# Side-chain replacements in a minibinder for a Pantoea YjbF family lipoprotein

The surface this minibinder covers on its target, a YjbF family lipoprotein from Pantoea, is a patch of β-strands and adjoining loops that mixes aromatic, aliphatic, polar and charged side chains. The 94-residue binder meets it mainly through helix 3.

Target sequence: MRQLPLLLACLLLQACTQTQKGLEQTLILAVNGPDDVTVTDQQVNALPYASLYARLNDGPRIFVVLGYNEAGQQKWVTQDQAMLVTQHGRLVKTLGLPDNLLSVTNLQQDPLADSLHLRNGASWTRIVQWTEQGNVRGGTVRSTFQRGTDEVLTVAGNRIACRVWHEQVSLDSSNREWENTFWIDNSSGDVVQAHQMLAADAFPVETTILKPAKS

Starting binder sequence: MEEVLRQMARLLKKKIREAAASGGEIDIEKVKEEFKEKAKEIIEEHPDVDPLLVRYMEIIAVNFLIDKAGDEDVAKETEEELVKLYAGNDYAKQ

Backbone model:
């Protein structure tokens, strides 16, 4: 067998392909298309970044990487230069979207901070600010948590036993109500999947962790 | 890998200082193009580094600049300090 010529050909293909991926195949990760993005388990594991899939406001599924951490918050970055900021899996701020979550107060009282000890009826309040069609909105929101049915998620080839929590949310002095849902890894207490609203009862954001942040 | 992060941090430092001098204003499209061109240079100079990884370093640096534009404390950081901040993903440090 001529293993040396075959190995050399693989190295040449690797180098040529990587250059094209860097210059032209950046388009796969930056394409503004209607189709969901799918990455393989190998691609996820080969990148030295924590990552997640996201769906923004019923858009296509996109691949998102953890850019950096700051003050206990994870700054997730998209190829379209949007940023999703999370704390304990809760969306707490966004940048670069058509509407944005601007701020959430009282995060030290968020029951997700001690997720494995959540109980039915756990509650908290906070002040939230967001935009709607370019207008800043804000108000006090109140939450209660209710335990859902346990689920097993398959993520990047791994089965994750999860407890599920539904957060019922209401905006004071309004009829606006919504539900956030969090899937919490039984072993780590990390939120591995979340369905939550960015702008009160609007703008659903779905995330599923592909590779968790090391810490 | 560390040299690649340092090259990105050098451009990032320059742009953060320019933004601080302009009251936090940045021309986002011009900045995106400058970082895109820097990434192309790095990819050509460093065939040992995965181009996709360089692309993500570029995206992260641009987002960091947009987030930190006008921050006077960040404007004082050295290249080494900036690398630690914008590449805080533990995988990128390995």
């Amino acid at each position: 067998m001529r293993q040396l010529p075959l190995l050399l050909a693989c190295l040449l293909l690797q180098a040529c392909t990587q250059t094209q991926k860097g210059l032209e195949q950046t388009l796969i990760l930056a394409v503004n298309g209607p189709d969901d993005v799918t990455v393989t388990d190998q691609q996820v594991n080969a990148l030295p970044y924590a990552s997640l899939y996201a769906r923004l406001n019923d858009g296509p599924r996109i691949f998102v990487v953890l850019g950096y951490n700051e003050a206990g918050q994870q700054k997730w970055v998209t190829q379209d230069q949007a940023m999703l900021v999370t704390q304990h899996g809760r969306l707490v701020k966004t940048l670069g979207l058509p509407d944005n979550l601007l701020s959430v107060t009282n995060l030290q009282q968020d029951p997700l901070a001690d997720s494995l000890h959540l109980r039915n009826g756990a509650s908290w309040t906070r002040i939230v600010q967001w935009t709607e069609q370019g207008n800043v909105r804000g108000g006090t929101v109140r939450s209660t948590f209710q335990r859902g049915t346990d689920e097993v998620l398959t993520v990047a080839g791994n089965r994750i036993a999860c407890r599920v929590w539904h957060e019922q949310v209401s905006l004071d002095s309004s009829n606006r109500e919504w539900e956030n849902t969090f899937w919490i890894d039984n072993s780590s207490g990390d939120v591995v999947q979340a369905h939550q609203m960015l702008a009160a009862d609007a703008f659903p954001v779905e995330t599923t962790i592909l590779k968790p942040a090391k810490s | 890998m560390e040299e690649v992060l340092r090259q990105m941090a050098r451009l990032l430092k320059k742009k953060i200082r320019e933004a601080a001098a302009s009251g936090g204003e940045i021309d986002i499209e011009k900045v995106k193009e400058e970082f895109k061109e820097k990434a192309k240079e790095i990819i050509e100079e460093h065939p040992d580094v995965d181009p996709l990884l360089v692309r993500y370093m570029e995206i992260i640096a641009v987002n960091f600049l947009i987030d930190k534009a006008g921050d006077e404390d960040v404007a004082k950081e050295t290249e080494e300090e900036l690398v630690k901040l914008y590449a805080g993903n533990d995988y990128a440090k390995q």

None of these binders has been made or assayed; structures and outcomes alike are computed. Each trial modifies the incumbent, the best design so far, and is judged against it.

## Trial 1: Y86Q

Would Y86Q help or hurt the interaction?

Result: It is predicted to hurt badly. Binder Y86, in helix 5, only grazes target G67, yet with glutamine no reliable complex emerges. So faint a contact does not explain the loss; the ring may support the binder's own fold.

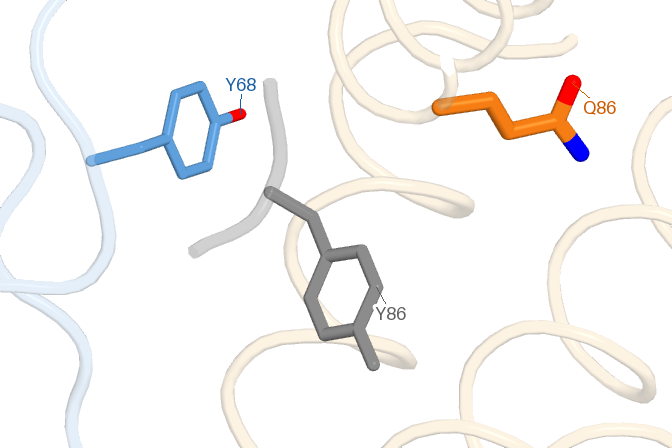
Y86Q overlaid on the incumbent's pose near target Y68, with the old side chain gray, the new one orange and target residues blue. In every panel, a dashed line is a polar contact in that particular model; the discussion ignores those that don't recur across predictions.

## Trial 2: Y56F

What does Y56F do to affinity?

Result: Predicted affinity increases, and Y56F is carried forward. In helix 3, tyrosine lies against target L29, L47, Y49, F63 and V65; phenylalanine keeps Y49, F63 and V65. Shedding the hydroxyl probably suits this largely nonpolar patch. Elsewhere, binder L85 reaches target Y68, and binder D90 forms a salt bridge with target K214.

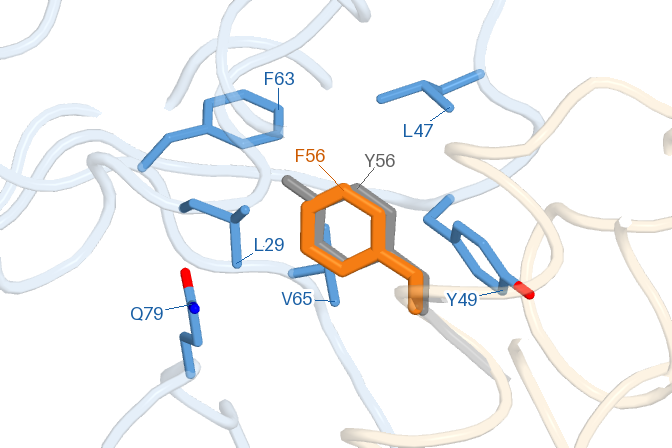
Y56F among target L29, L47, Y49, F63 and V65.

## Trial 3: I59N

Is the I59N variant a weaker or stronger partner?

Result: Weaker, the prediction suggests. This helix 3 isoleucine rests on target V77 and Q79. In a shifted pose, asparagine keeps Q79 and hydrogen-bonds to target Q81 but leaves V77. The new bond may not repay the cost of taking an amide out of water.

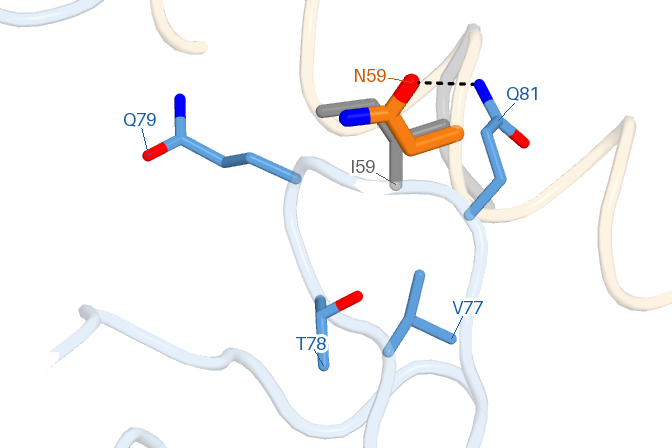
I59N beside target V77, T78, Q79 and Q81.

## Trial 4: R55E

Where does R55E belong: stronger binder, weaker binder or no change?

Result: A much weaker binder, as modelled. Binder R55, in helix 3, merely brushes target Q79, and the glutamate variant has no dependable placement. Reversing the charge may be unfavorable here, though the contacts do not show why.

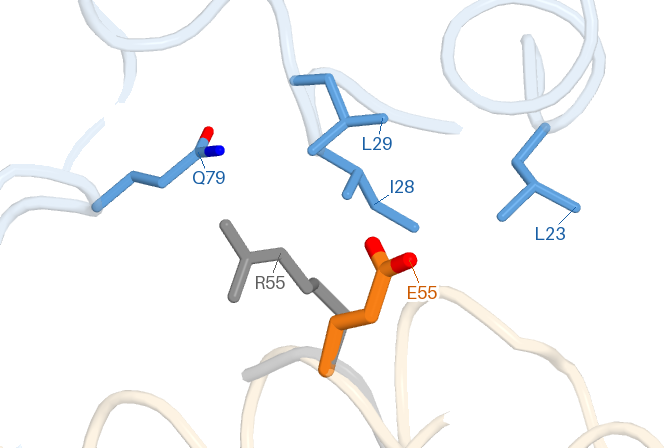
R55E overlaid on the incumbent's pose near target L23, I28, L29 and Q79.

## Trial 5: I59M

How is binding affected by I59M?

Result: Negatively, in the prediction. Methionine trades target V77 for T78 while keeping Q79, and its longer chain may be what shifts the pose. Binder K32 gains a hydrogen bond to target Q81 as binder N63 loses its own, and the contacts gained with Y56F disappear.

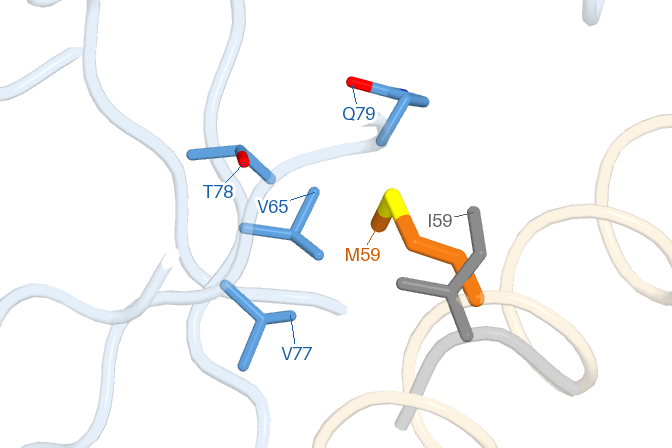
I59M beside target V65, V77, T78 and Q79.

## Trial 6: V62L/N63Q

In which direction, if any, does V62L/N63Q move binding?

Result: Sharply downward, by computation. In helix 3, V62 touches target Q81, while N63 hydrogen-bonds to it and contacts target V77 and M83. The variant finds no convincing fit. Both side chains grow and may crowd the interface, but neither can be blamed alone.

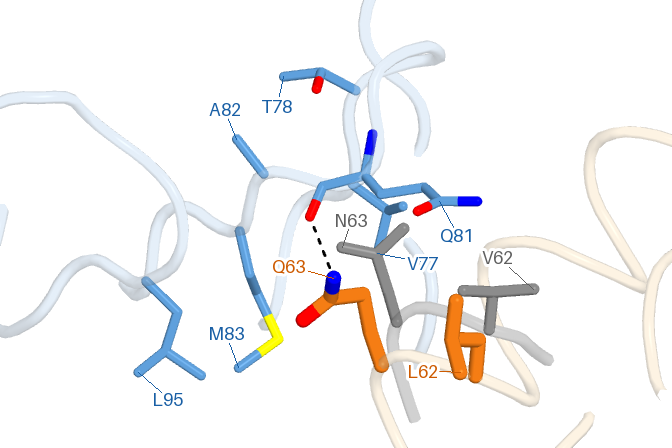
V62L/N63Q near target V77, Q81, A82 and M83.

## Trial 7: N89V

Would N89V help or hurt the interaction?

Result: It is expected to hurt. From a binder loop, N89 contacts target Y49 and L66 and hydrogen-bonds to the L66 backbone. Valine touches target P48 instead. Its side chain cannot form that bond, which likely accounts for the decline.

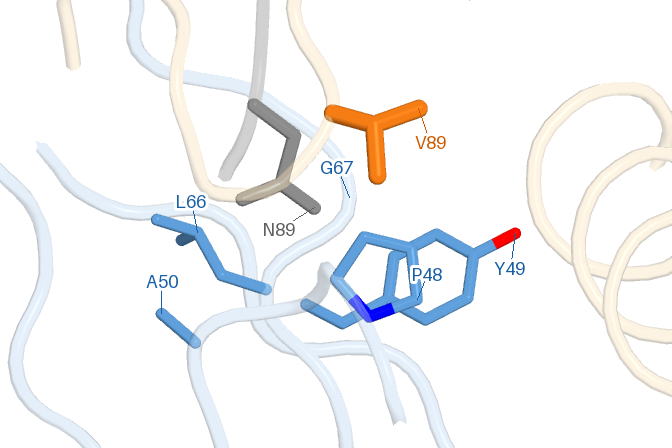
N89V beside target P48, Y49 and L66.

## Trial 8: D67V

What effect does D67V have on affinity?

Result: Computed affinity decreases greatly. Binder D67, in helix 3, hydrogen-bonds to target Y68 and forms a salt bridge with target K75, despite the like charge of target E70 nearby. Valine yields no trustworthy bound structure. Removing the repulsion apparently cannot offset losing those polar partners.

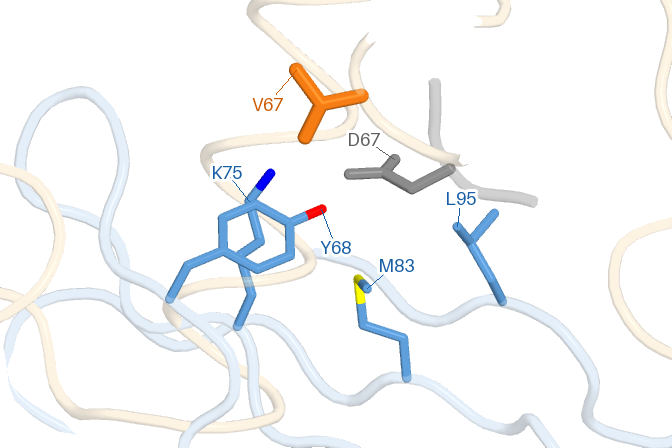
D67V overlaid on the incumbent's pose near target Y68, K75, M83 and L95.

## Trial 9: D67I

Does D67I make a weaker or stronger partner?

Result: Far weaker, by prediction. Isoleucine also cannot reproduce the aspartate's bonds to target Y68 and K75, and placement is again uncertain. Extra nonpolar bulk seems no substitute for the carboxylate.

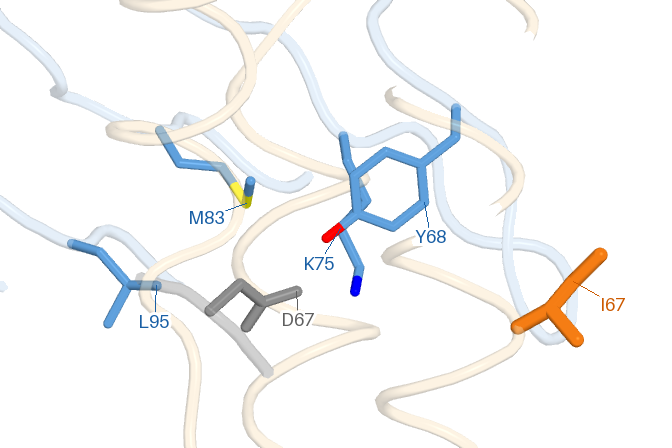
D67I overlaid on the incumbent's pose near target Y68, K75, M83 and L95.

## Trial 10: R55S/Y86L

Which bin fits R55S/Y86L: stronger binder, weaker binder or no change?

Result: A much stronger predicted binder, and both replacements join Y56F in the incumbent. Serine gives up arginine's glancing touch on target Q79. Binder L86 makes a backbone hydrogen bond to target Y49, where the tyrosine has no steady contact. As the pose shifts, binder Y91 moves from target P48 to Y68, binder N89 leaves target Y49, and the salt bridge to target K214 is lost.

Neither replacement is isolated, so the credit cannot be divided. Compared with R55E and Y86Q, the pair shows that one poor replacement need not rule out a position.

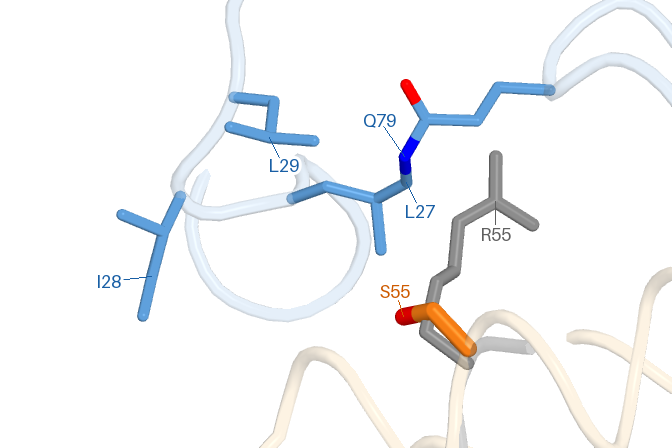
R55S near target L27, I28, L29 and Q79.

## Trial 11: K36L

How is binding affected by K36L?

Result: Hardly at all, as modelled, so the incumbent stays. Neither side chain at this helix 2 position steadily touches the target. Changes elsewhere may cancel out: contacts with target V65 and P48 appear, while others with target L27 and Y68 vanish.

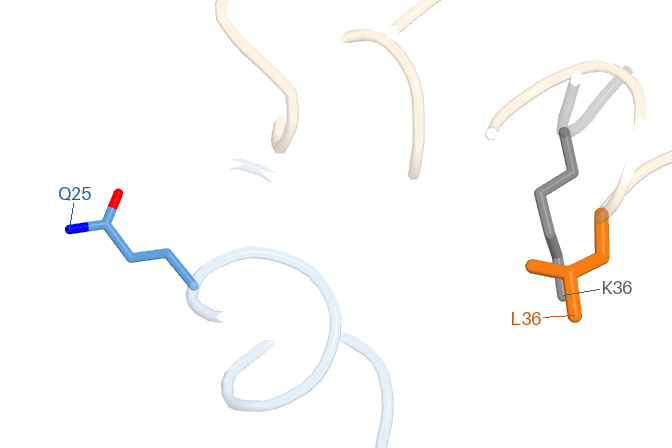
K36L shown with target Q25.

## Trial 12: L52W/I60Q

Which way, if either, does binding move with L52W/I60Q?

Result: Steeply downward, in the prediction. In helix 3, L52 contacts target L27 and L47, whereas tryptophan spreads across V39, Q43, L47 and F63. Glutamine keeps the contacts of I60 with target Y49 and G67 and adds a hydrogen bond to the G67 backbone. Binder L53 loses target Y49. The bulky ring, a partly buried amide or both may outweigh the new contacts.

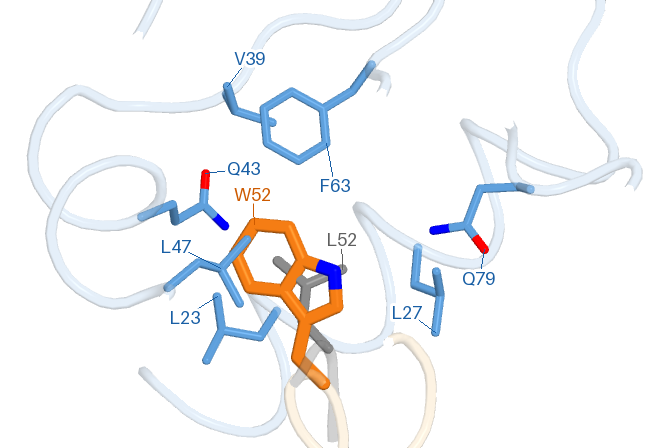
L52W among target L27, V39, Q43, L47 and F63.

## Trial 13: L53Y/F56D

Would L53Y/F56D help or hurt the interaction?

Result: Hurt, the computation says. In helix 3, tyrosine retains the leucine's contacts with target L47, P48 and Y49. Binder F56 spans target L47, Y49, F63, V65 and Q79, but aspartate keeps only Y49. The pose shifts, and binder N63 loses its hydrogen bond to target Q81. A charge in the nonpolar patch is a plausible cause, though F56D is not tested alone.

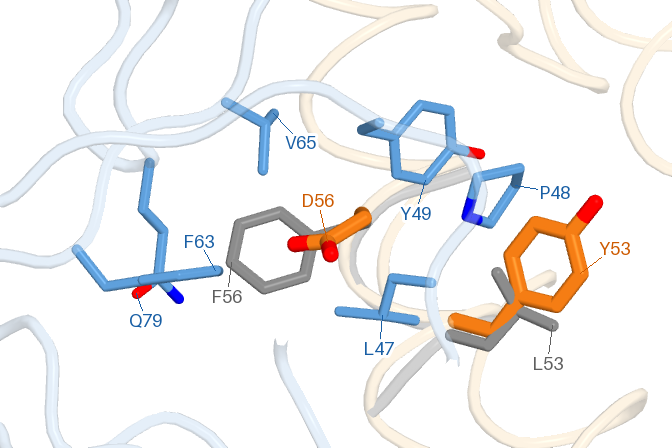
L53Y/F56D beside target L47, P48, Y49, F63 and V65.

## Trial 14: I60D

What does I60D do to affinity?

Result: Predicted affinity decreases drastically. Binder I60 covers target Y49 and G67, and with aspartate no credible binding arrangement remains. An aromatic ring and a glycine probably offer a buried carboxylate little compensation for lost water.

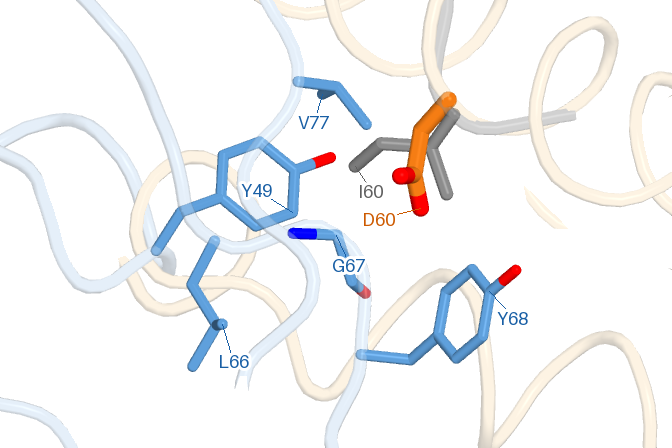
I60D overlaid on the incumbent's pose near target Y49, L66 and G67.

## Trial 15: I59A

Is the I59A variant a weaker or stronger partner?

Result: Stronger, as computed, and I59A enters the incumbent. Isoleucine presses against target V77 and Q79; alanine only skims these, T78 and Q81. In the shifted pose, binder S55 hydrogen-bonds to target Q79 and binder E58 to target Q81, while the bond from binder N63 moves to the Q81 backbone. Some contact with target L27 and Y68 is lost.

A small side chain may let helix 3 settle as asparagine and methionine cannot, although those trials use an earlier incumbent.

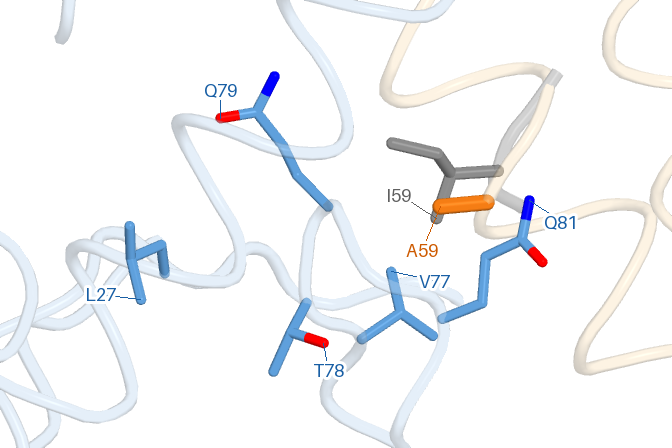
I59A beside target V77, T78, Q79 and Q81.

## Trial 16: G88W

Where does G88W belong: stronger binder, weaker binder or no change?

Result: A far weaker predicted binder. In this binder loop, glycine and tryptophan alike only graze target P48 and Y49. Binder D90 gains contact with target K214, but binder N89 loses its backbone hydrogen bond with target P48. The loop may need glycine's flexibility.

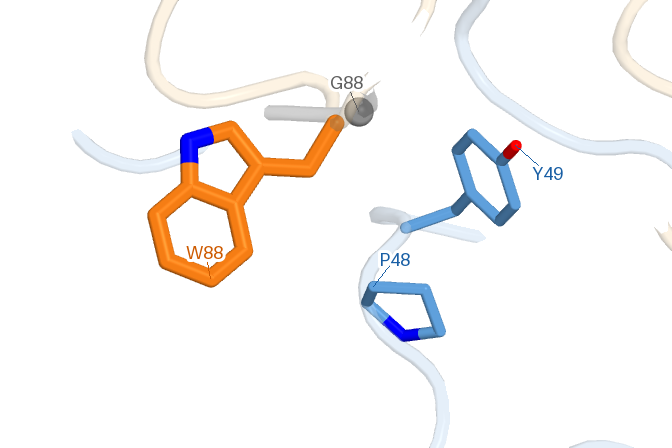
G88W near target P48 and Y49, with the incumbent overlaid on the variant's pose.

## The design with R55S/Y56F/I59A/Y86L

The best design overall is that of trial 15. Its predicted binding is far better than the starting design's, and its interface is modelled with confidence.

Final binder sequence: MEEVLRQMARLLKKKIREAAASGGEIDIEKVKEEFKEKAKEIIEEHPDVDPLLVSFMEAIAVNFLIDKAGDEDVAKETEEELVKLLAGNDYAKQ

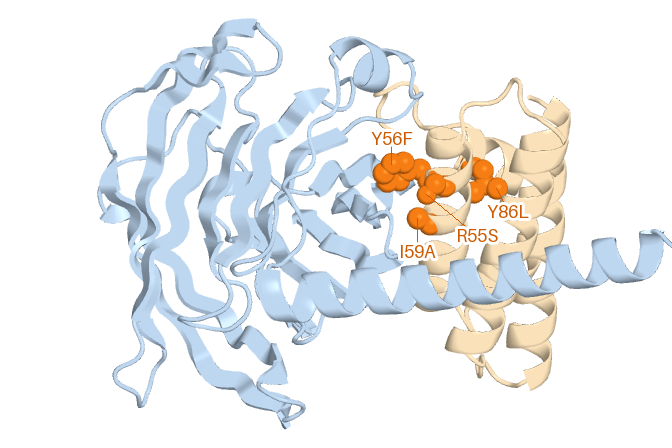
The whole final complex, with the target pale blue, the binder pale orange and the R55S/Y56F/I59A/Y86L side chains as orange spheres.

## What does this target want from a binder?

The predictions favor a nonpolar face on helix 3: L52, L53, F56 and I60 together cover target L47, P48, Y49, F63, V65 and G67. Phenylalanine is preferred to tyrosine at binder position 56.

Near target Q79 and Q81, they favor a small residue at binder position 59, surrounded by hydrogen-bonding S55, E58 and N63. Farther along, binder D67 supplies a carboxylate for target Y68 and K75, while binder K68, never varied, pairs with target E70. Beyond helix 3, they favor flexible G88 and an N89 amide that reaches the target backbone. Binder L86 and S55 are supported only as a pair.

They disfavor acidic residues at binder positions 55 and 60, branched nonpolar ones at 67 and 89, asparagine or methionine at 59, glutamine at 86, tryptophan at 88, and enlarging 62 and 63 together. Extra contacts alone are a poor guide: in these predictions, a smaller side chain can serve better when its neighbors gain hydrogen bonds.